Researcher: An arginine on one strand of our target, protein ApaG from Methylorubrum extorquens, lies beside the tail of an 80-residue minibinder.

The target is: MYKAETRGIMVTVEPRFVEEESSPGESRYFFAYTVEIVNNGSEQVQLRSRHWRIIDGRGACQEVRGAGVVGKQPVLEPGESFSYTSGCPLTTPDGLMAGSYTMSTIGGESFEAEIPAFSLDSPHLRRVVH

The starting binder is: DEEEKKVDEAVERFLRNEDEVKKLYKELKKLNFKDFQKKIEEYVGVDADKFFAELYKYVANIKNASKKAFLLRFALFFPH

A model of the two together, with the target as the first chain:
């Protein structure tokens, strides 16, 4: 379980390997990750957009930017939380994800809430030390 | 606006073409994320992020459990 907190906004990520959507013999590795966002601050925020950096086991980097998450731009009062699950397909048995959410306050200020960097690990990674 | 209407139309076409979409899924799930994004955009003709954001809204209202589950699996391949 991975955590980061920015201005009272706690982001928790739990990644997992999804065997039934993967085929290691065909270099297909599918990971799901569940995100929980908790507003431990004193002011209402709204998630406006997301930014992901995805690095595969070969070091190739991709980025995803988009409005909201899973079709929503949740509004969080102090003490409220929002959770969702999404996925990341890789052609390597491991990888890394990191990023941020753009949040806005009632007053119109924007800030970036950190998404903790987390590893995507499969049981099919063969460690051969040479 | 015009872009929003175009995205709505793309989602409606996607939902109507079940057999073609199932074939597409089998091909797309073999790809890394970059190639997945490129192929889905070529097929639907709109930005992948906007497409999937709108698709999630349609899927929320789908009553057929099997169809809903398939579309959610498809949507999970695009990171949110």
């Amino acid at each position: 379980m991975y955590k980061a907190e920015t201005r009272g906004i706690m982001v928790t990520v739990e990644p997992r390997f999804v065997e039934e959507e993967s085929s290691p013999g065909e270099s297909r590795y599918f990971f799901a990750y569940t995100v929980e966002i908790v507003n431990n601050g004193s002011e209402q925020v709204q998630l406006r957009s997301r930014h992901w950096r995805i690095i595969d086991g070969r070091g190739a980097c991709q980025e995803v930017r988009g409005a909201g998450v899973v079709g929503k731009q949740p509004v969080l009062e102090p003490g409220e939380s929002f959770s969702y699950t999404s996925g990341c397909p890789l052609t390597t048995p491991d990888g890394l994800m990191a990023g941020s959410y753009t949040m806005s306050t009632i007053g119109g200020e924007s800030f970036e809430a950190e998404i903790p960097a987390f590893s995507l690990d499969s049981p099919h990674l063969r460690r051969v030390v040479h | 606006d015009e872009e929003e209407k175009k995205v709505d139309e793309a989602v409606e076409r996607f939902l109507r073409n079940e057999d073609e979409v199932k074939k597409l899924y089998k091909e797309l799930k073999k790809l890394n994320f970059k190639d997945f994004q490129k192929k889905i955009e070529e097929y639907v003709g709109v930005d992948a992020d906007k497409f999937f954001a709108e698709l999630y809204k349609y899927v929320a209202n789908i009553k057929n459990a099997s169809k809903k589950a398939f579309l959610l699996r498809f949507a999970l391949f695009f990171p949110h």

Modeller: That arginine is R50. Every structure and binding effect here is a computer prediction, with nothing measured. Mutations are always in the binder, and each variant is compared with the template, the best design so far.

Researcher: L76, in the fifth helix, rests on target S86 and shares a backbone hydrogen bond with G87. P79, in the tail, contacts target I54, V64 and C88, and its backbone bonds to R50. Should L76Y with P79M go into affinity maturation?

Modeller: No, the pair is predicted to undermine binding severely. No reliable pose emerges. Added bulk may disrupt the fit, but neither mutation can be blamed alone.

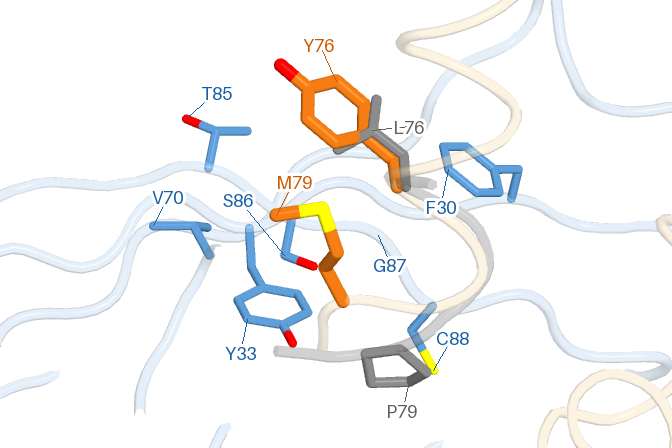
L76Y and P79M near target S86, G87 and C88, with old side chains gray, new ones orange and target residues blue. Throughout, dashed lines are the polar contacts of just the one model drawn; the text follows the consensus of the predictions, so the two can differ.

Researcher: Does P79E alone, replacing that same proline, strengthen binding?

Modeller: No, predicted binding gets much weaker, and the pose is uncertain. Glutamate probably suits those nonpolar neighbours poorly, and it lacks the ring that restrains the backbone.

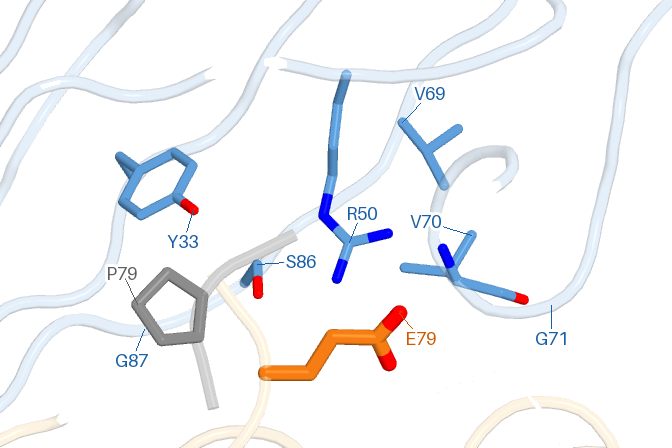
P79E near target Y33, R50 and S86.

Researcher: F74, in the fifth helix, has no lasting target contact. Is F74L a downgrade?

Modeller: No, it is predicted to be a lateral move. Leucine also stays off the target, which may explain the tolerance, though binder H80 picks up target V69. The template stands.

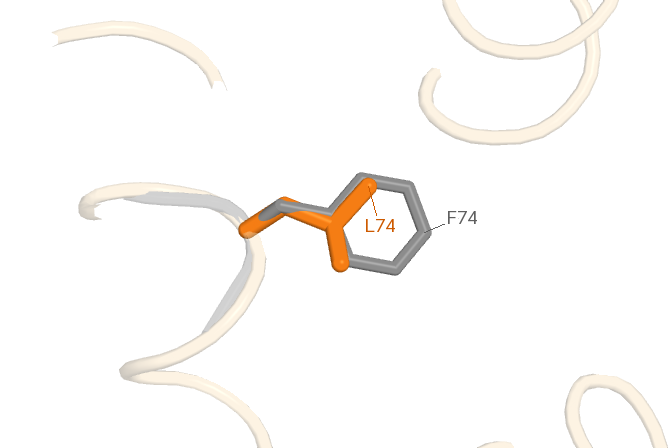
F74L, with no target residue close enough to draw.

Researcher: D49, in the fourth helix, forms a salt bridge with target R50, lies against G66 and bonds to the A67 backbone. Would D49E be a stronger or weaker candidate?

Modeller: Weaker, by prediction, with no dependable pose. The charge is unchanged, so the extra length may fit poorly in this template.

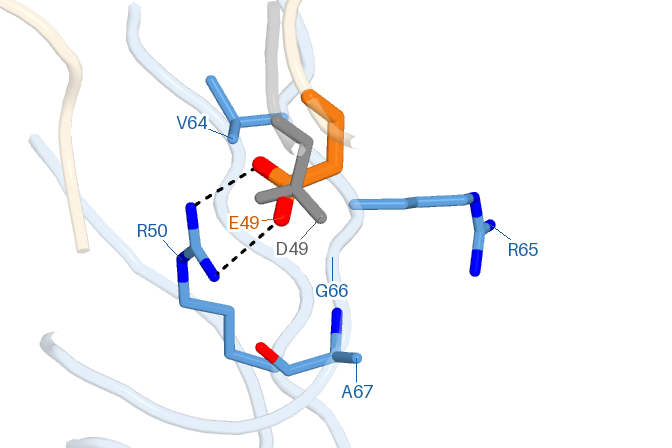
D49E near target R50, G66 and A67.

Researcher: Back to the proline beside target I54, V64 and C88. Does P79K retain, exceed or fall short of the template's binding?

Modeller: It is predicted to fall far short, again without a trustworthy pose. Both charges fare badly, suggesting that proline's compact, rigid shape matters.

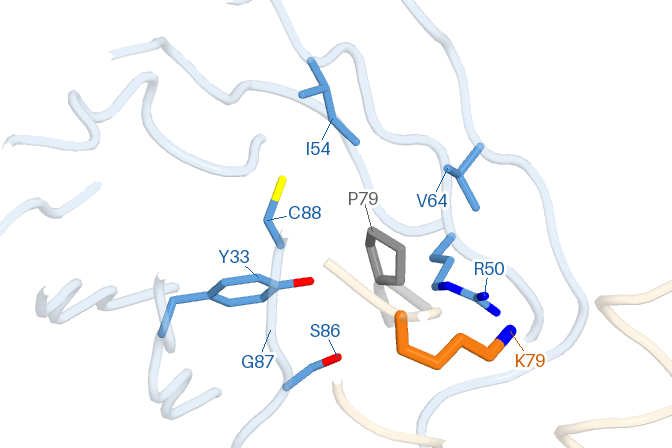
P79K laid onto the earlier design's pose, near target R50, I54, V64 and C88.

Researcher: F77, in the fifth helix, sits against target F30 and P89. Weaker or stronger with F77R?

Modeller: Stronger in the prediction, so it becomes the template. Arginine keeps both contacts. Its charge may suit nearby target E21, but no new contact explains the gain.

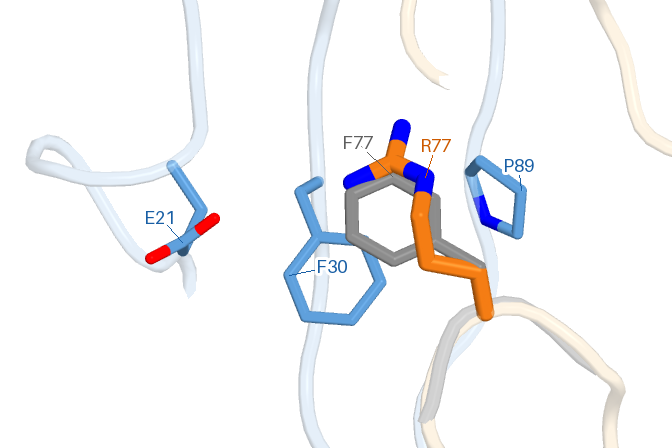
F77R near target E21, F30 and P89.

Researcher: Y56, in the fourth helix, leans on target V70. Should Y56H go forward?

Modeller: Yes, it is predicted to boost binding greatly and joins the template. Histidine still meets V70, and binder K57 now reaches target G71. The smaller ring may let the helix settle against that loop.

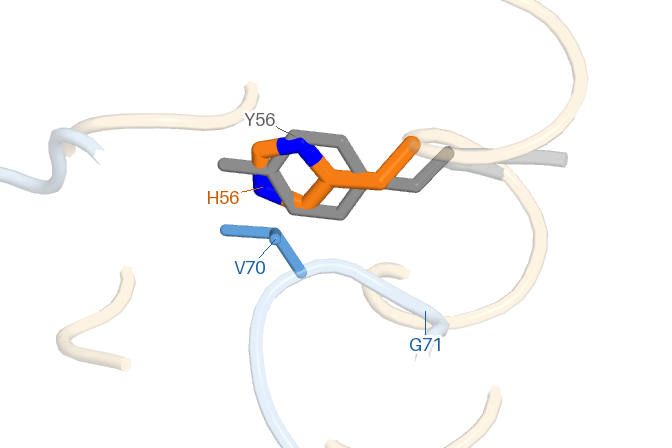
Y56H near target V70 and G71.

Researcher: Y25, in the second helix, hydrogen-bonds to target E21, while K34, in the third, grazes target Q62. Does Y25R with K34R strengthen binding?

Modeller: No, modelled binding gets weaker. Yet binder R25 and R77 both form salt bridges with E21, and R34 settles against Q62. These contacts don't explain the loss.

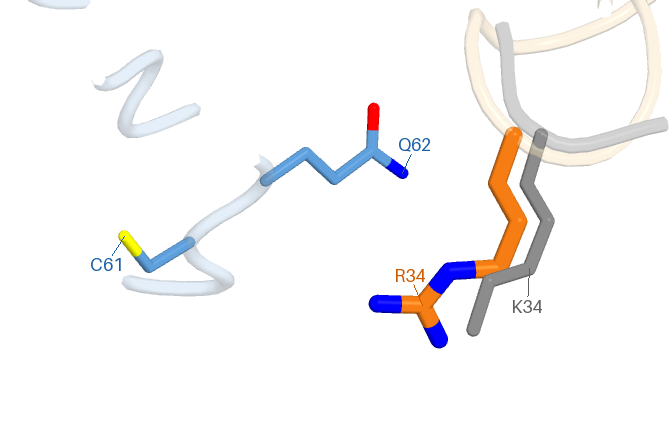
K34R near target C61 and Q62.

Researcher: Loop residue N32 brushes target T91, and L76 holds target S86 and G87. Is N32D with L76A a downgrade?

Modeller: No, essentially a lateral move in the prediction, and it isn't kept. D32 skims target Q62 and T91, while binder K29 trades target R28 for a salt bridge with E21. Alanine preserves both of leucine's contacts, so these apparently need little side chain.

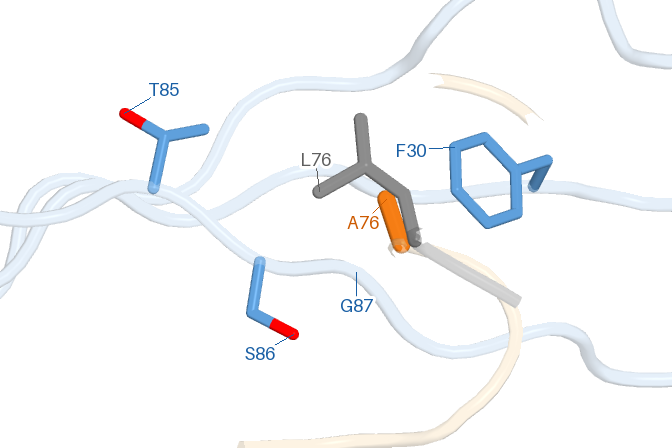
L76A near target F30, S86 and G87.

Researcher: D49 pairs with target R50, and K57, in the same helix, touches target G71. Is D49E with K57N a stronger or weaker candidate?

Modeller: Neither; predicted binding is equivalent, so the template stays. E49 keeps the salt bridge, and N57 adds a hydrogen bond to the G71 backbone. That bond might offset a cost of glutamate, but the template has also changed since D49E alone.

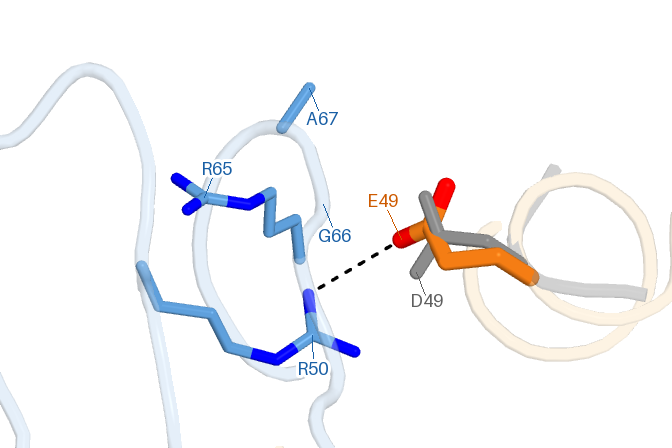
D49E near target R50, G66 and A67.

Researcher: F33, in the third helix, covers target Q62 and V64. Does F33S retain, exceed or fall short of the template's binding?

Modeller: It is predicted to retain it, and isn't adopted. Serine leaves V64 but hydrogen-bonds to Q62 and, backbone to backbone, to target P89. Binder Q37 also bonds to Q62. Polar contacts seem to compensate for the lost ring.

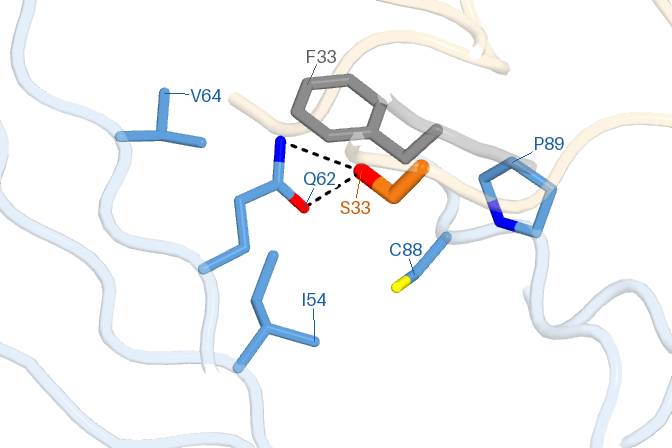
F33S near target Q62, V64 and P89.

Researcher: K57 touches target G71, and R77 lies on target F30. Weaker or stronger with K57E and R77Y?

Modeller: Much weaker, the prediction says. E57 still touches G71, and Y77 meets F30 and P89 while bonding to target E21. The contacts offer no explanation. Losing two positive charges and adding a negative one may matter, but the mutations can't be separated.

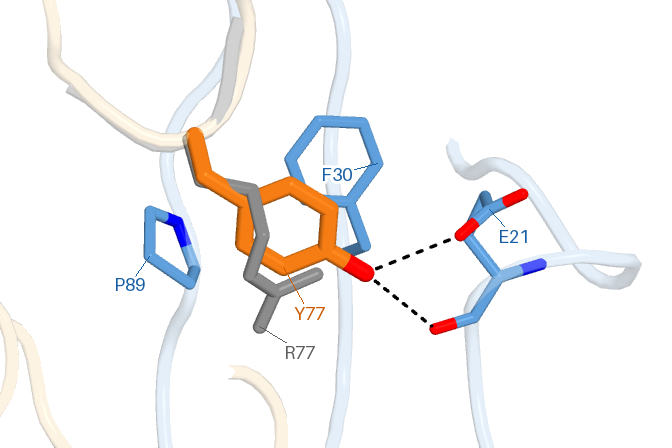
R77Y near target E21, F30 and P89.

Researcher: Should D49G, at the aspartate that meets target R50 and G66, go into the next round?

Modeller: No, it is expected to undermine binding badly. Glycine makes no lasting target contact. Losing the salt bridge is the likely cause, and glycine may also loosen the helix.

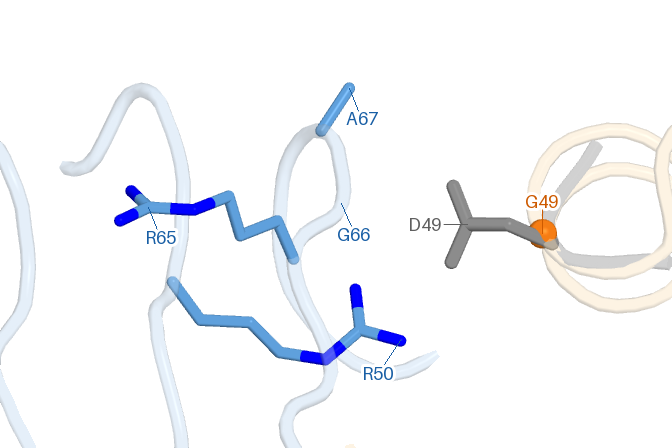
D49G near target R50 and G66.

Researcher: L76 meets target S86 and G87. The terminal H80 bonds through its backbone to target Y33, W52, Y84 and S86, and also contacts R50, V69 and V70. Does L76M with H80Q strengthen binding?

Modeller: Yes, predicted binding improves, and both enter the template. M76 reaches target F30. Q80 keeps the hydrogen bonds and gives up V69 but nestles against Y84 and S86. Flexible side chains may fit more closely, though either mutation could be responsible.

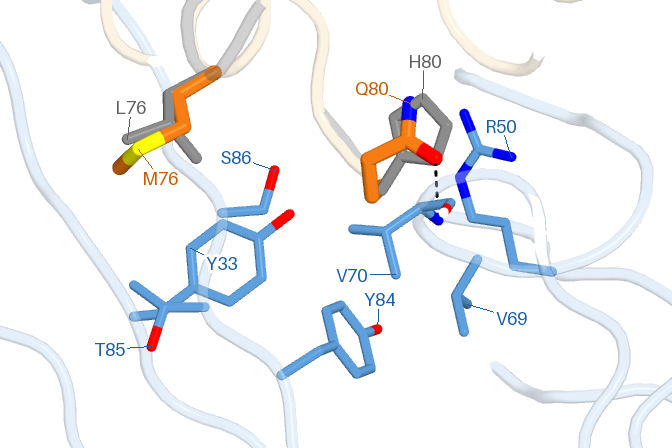
H80Q and L76M near target Y33, R50, V70, Y84 and S86.

Researcher: K57 touches target G71, and F78, in the tail, rests on target V64. Is K57V with F78Q a downgrade?

Modeller: Yes, a predicted downgrade. V57 keeps G71, but Q78 leaves V64 and only skims target S86 and G87. Lost hydrophobic contact is a plausible cause, though valine may contribute.

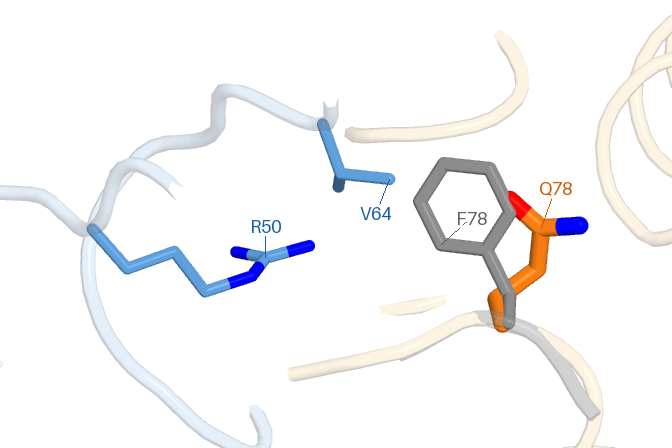
F78Q near target R50 and V64.

Researcher: Q80 lies against target R50, V70, Y84 and S86. Would Q80S be a stronger or weaker candidate?

Modeller: Neither, by prediction, so glutamine stays. Serine loses the packing against R50 and S86 and gains target V69, but the hydrogen bonds survive. The backbone probably does most of the work here.

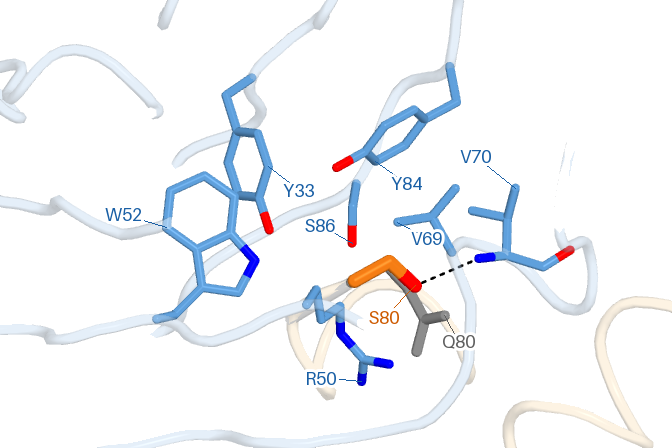
Q80S near target Y33, W52, Y84 and S86.

Researcher: K29, in the second helix, lies against target R28 despite their like charges, and F33 covers target Q62 and V64. Does K29R with F33L retain, exceed or fall short of the template's binding?

Modeller: It is predicted to exceed it, and both are carried forward. R29 stays against R28, while L33 keeps Q62 and swaps V64 for target P89. Leucine may fit better, or the arginines may stack; neither effect is isolated.

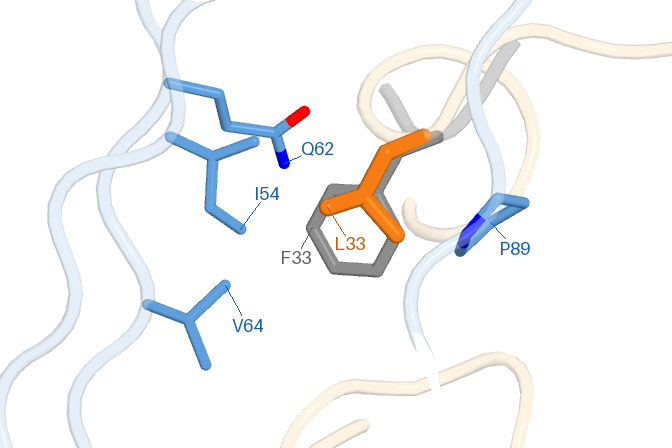
F33L near target Q62, V64 and P89.

Researcher: From those contacts, R29 on target R28 and L33 on target Q62 and P89, is the binder weaker or stronger with R29Y and L33M?

Modeller: Much weaker, as modelled. Y29 stays on R28 without the charge repulsion. M33 shifts from P89 to target I54 and V64, and binder K34 loses its backbone bond to Q62. The third helix may be displaced, but the cause is uncertain.

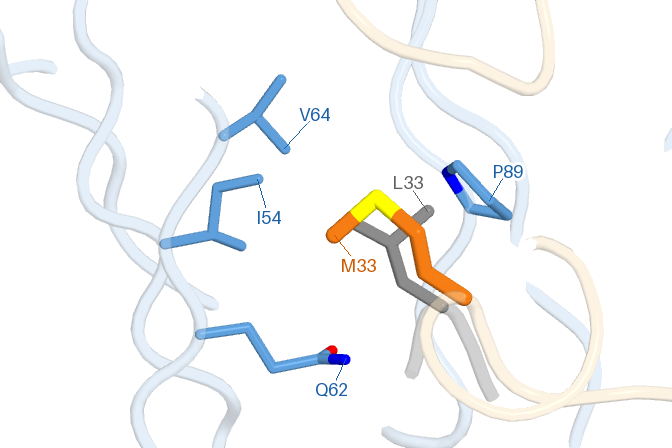
L33M near target I54, Q62, V64 and P89.

Researcher: Which design is best overall?

Modeller: The one carrying K29R, F33L, Y56H, L76M, F77R and H80Q. It is predicted to bind far better than the start, with a confidently modelled interface.

Its sequence is: DEEEKKVDEAVERFLRNEDEVKKLYKELRKLNLKDFQKKIEEYVGVDADKFFAELHKYVANIKNASKKAFLLRFAMRFPQ

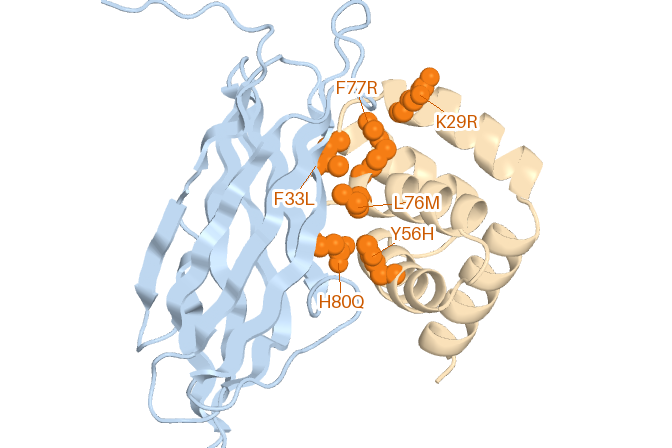
The final complex, with the target pale blue, the binder pale orange and the side chains that differ from the start as orange spheres.

Researcher: What does this target want from a binder?

Modeller: The predictions favor a tail held against the target's strands: proline at binder position 79, probably a hydrophobic ring at 78 for target V64, and backbone hydrogen bonds from 80, where glutamine and serine both serve. They favor an acid at 49 facing target R50, most dependably aspartate, histidine at 56 against target V70, and arginine at 77 beside target F30. Positions 33 and 76 accept small side chains, though the best design has leucine and methionine there, each introduced with a second mutation.

The predictions argue against a charge at 79, glycine at 49, and pairing K57E with R77Y or R29Y with L33M. Extra bonds to target E21 are no guarantee of better predicted binding.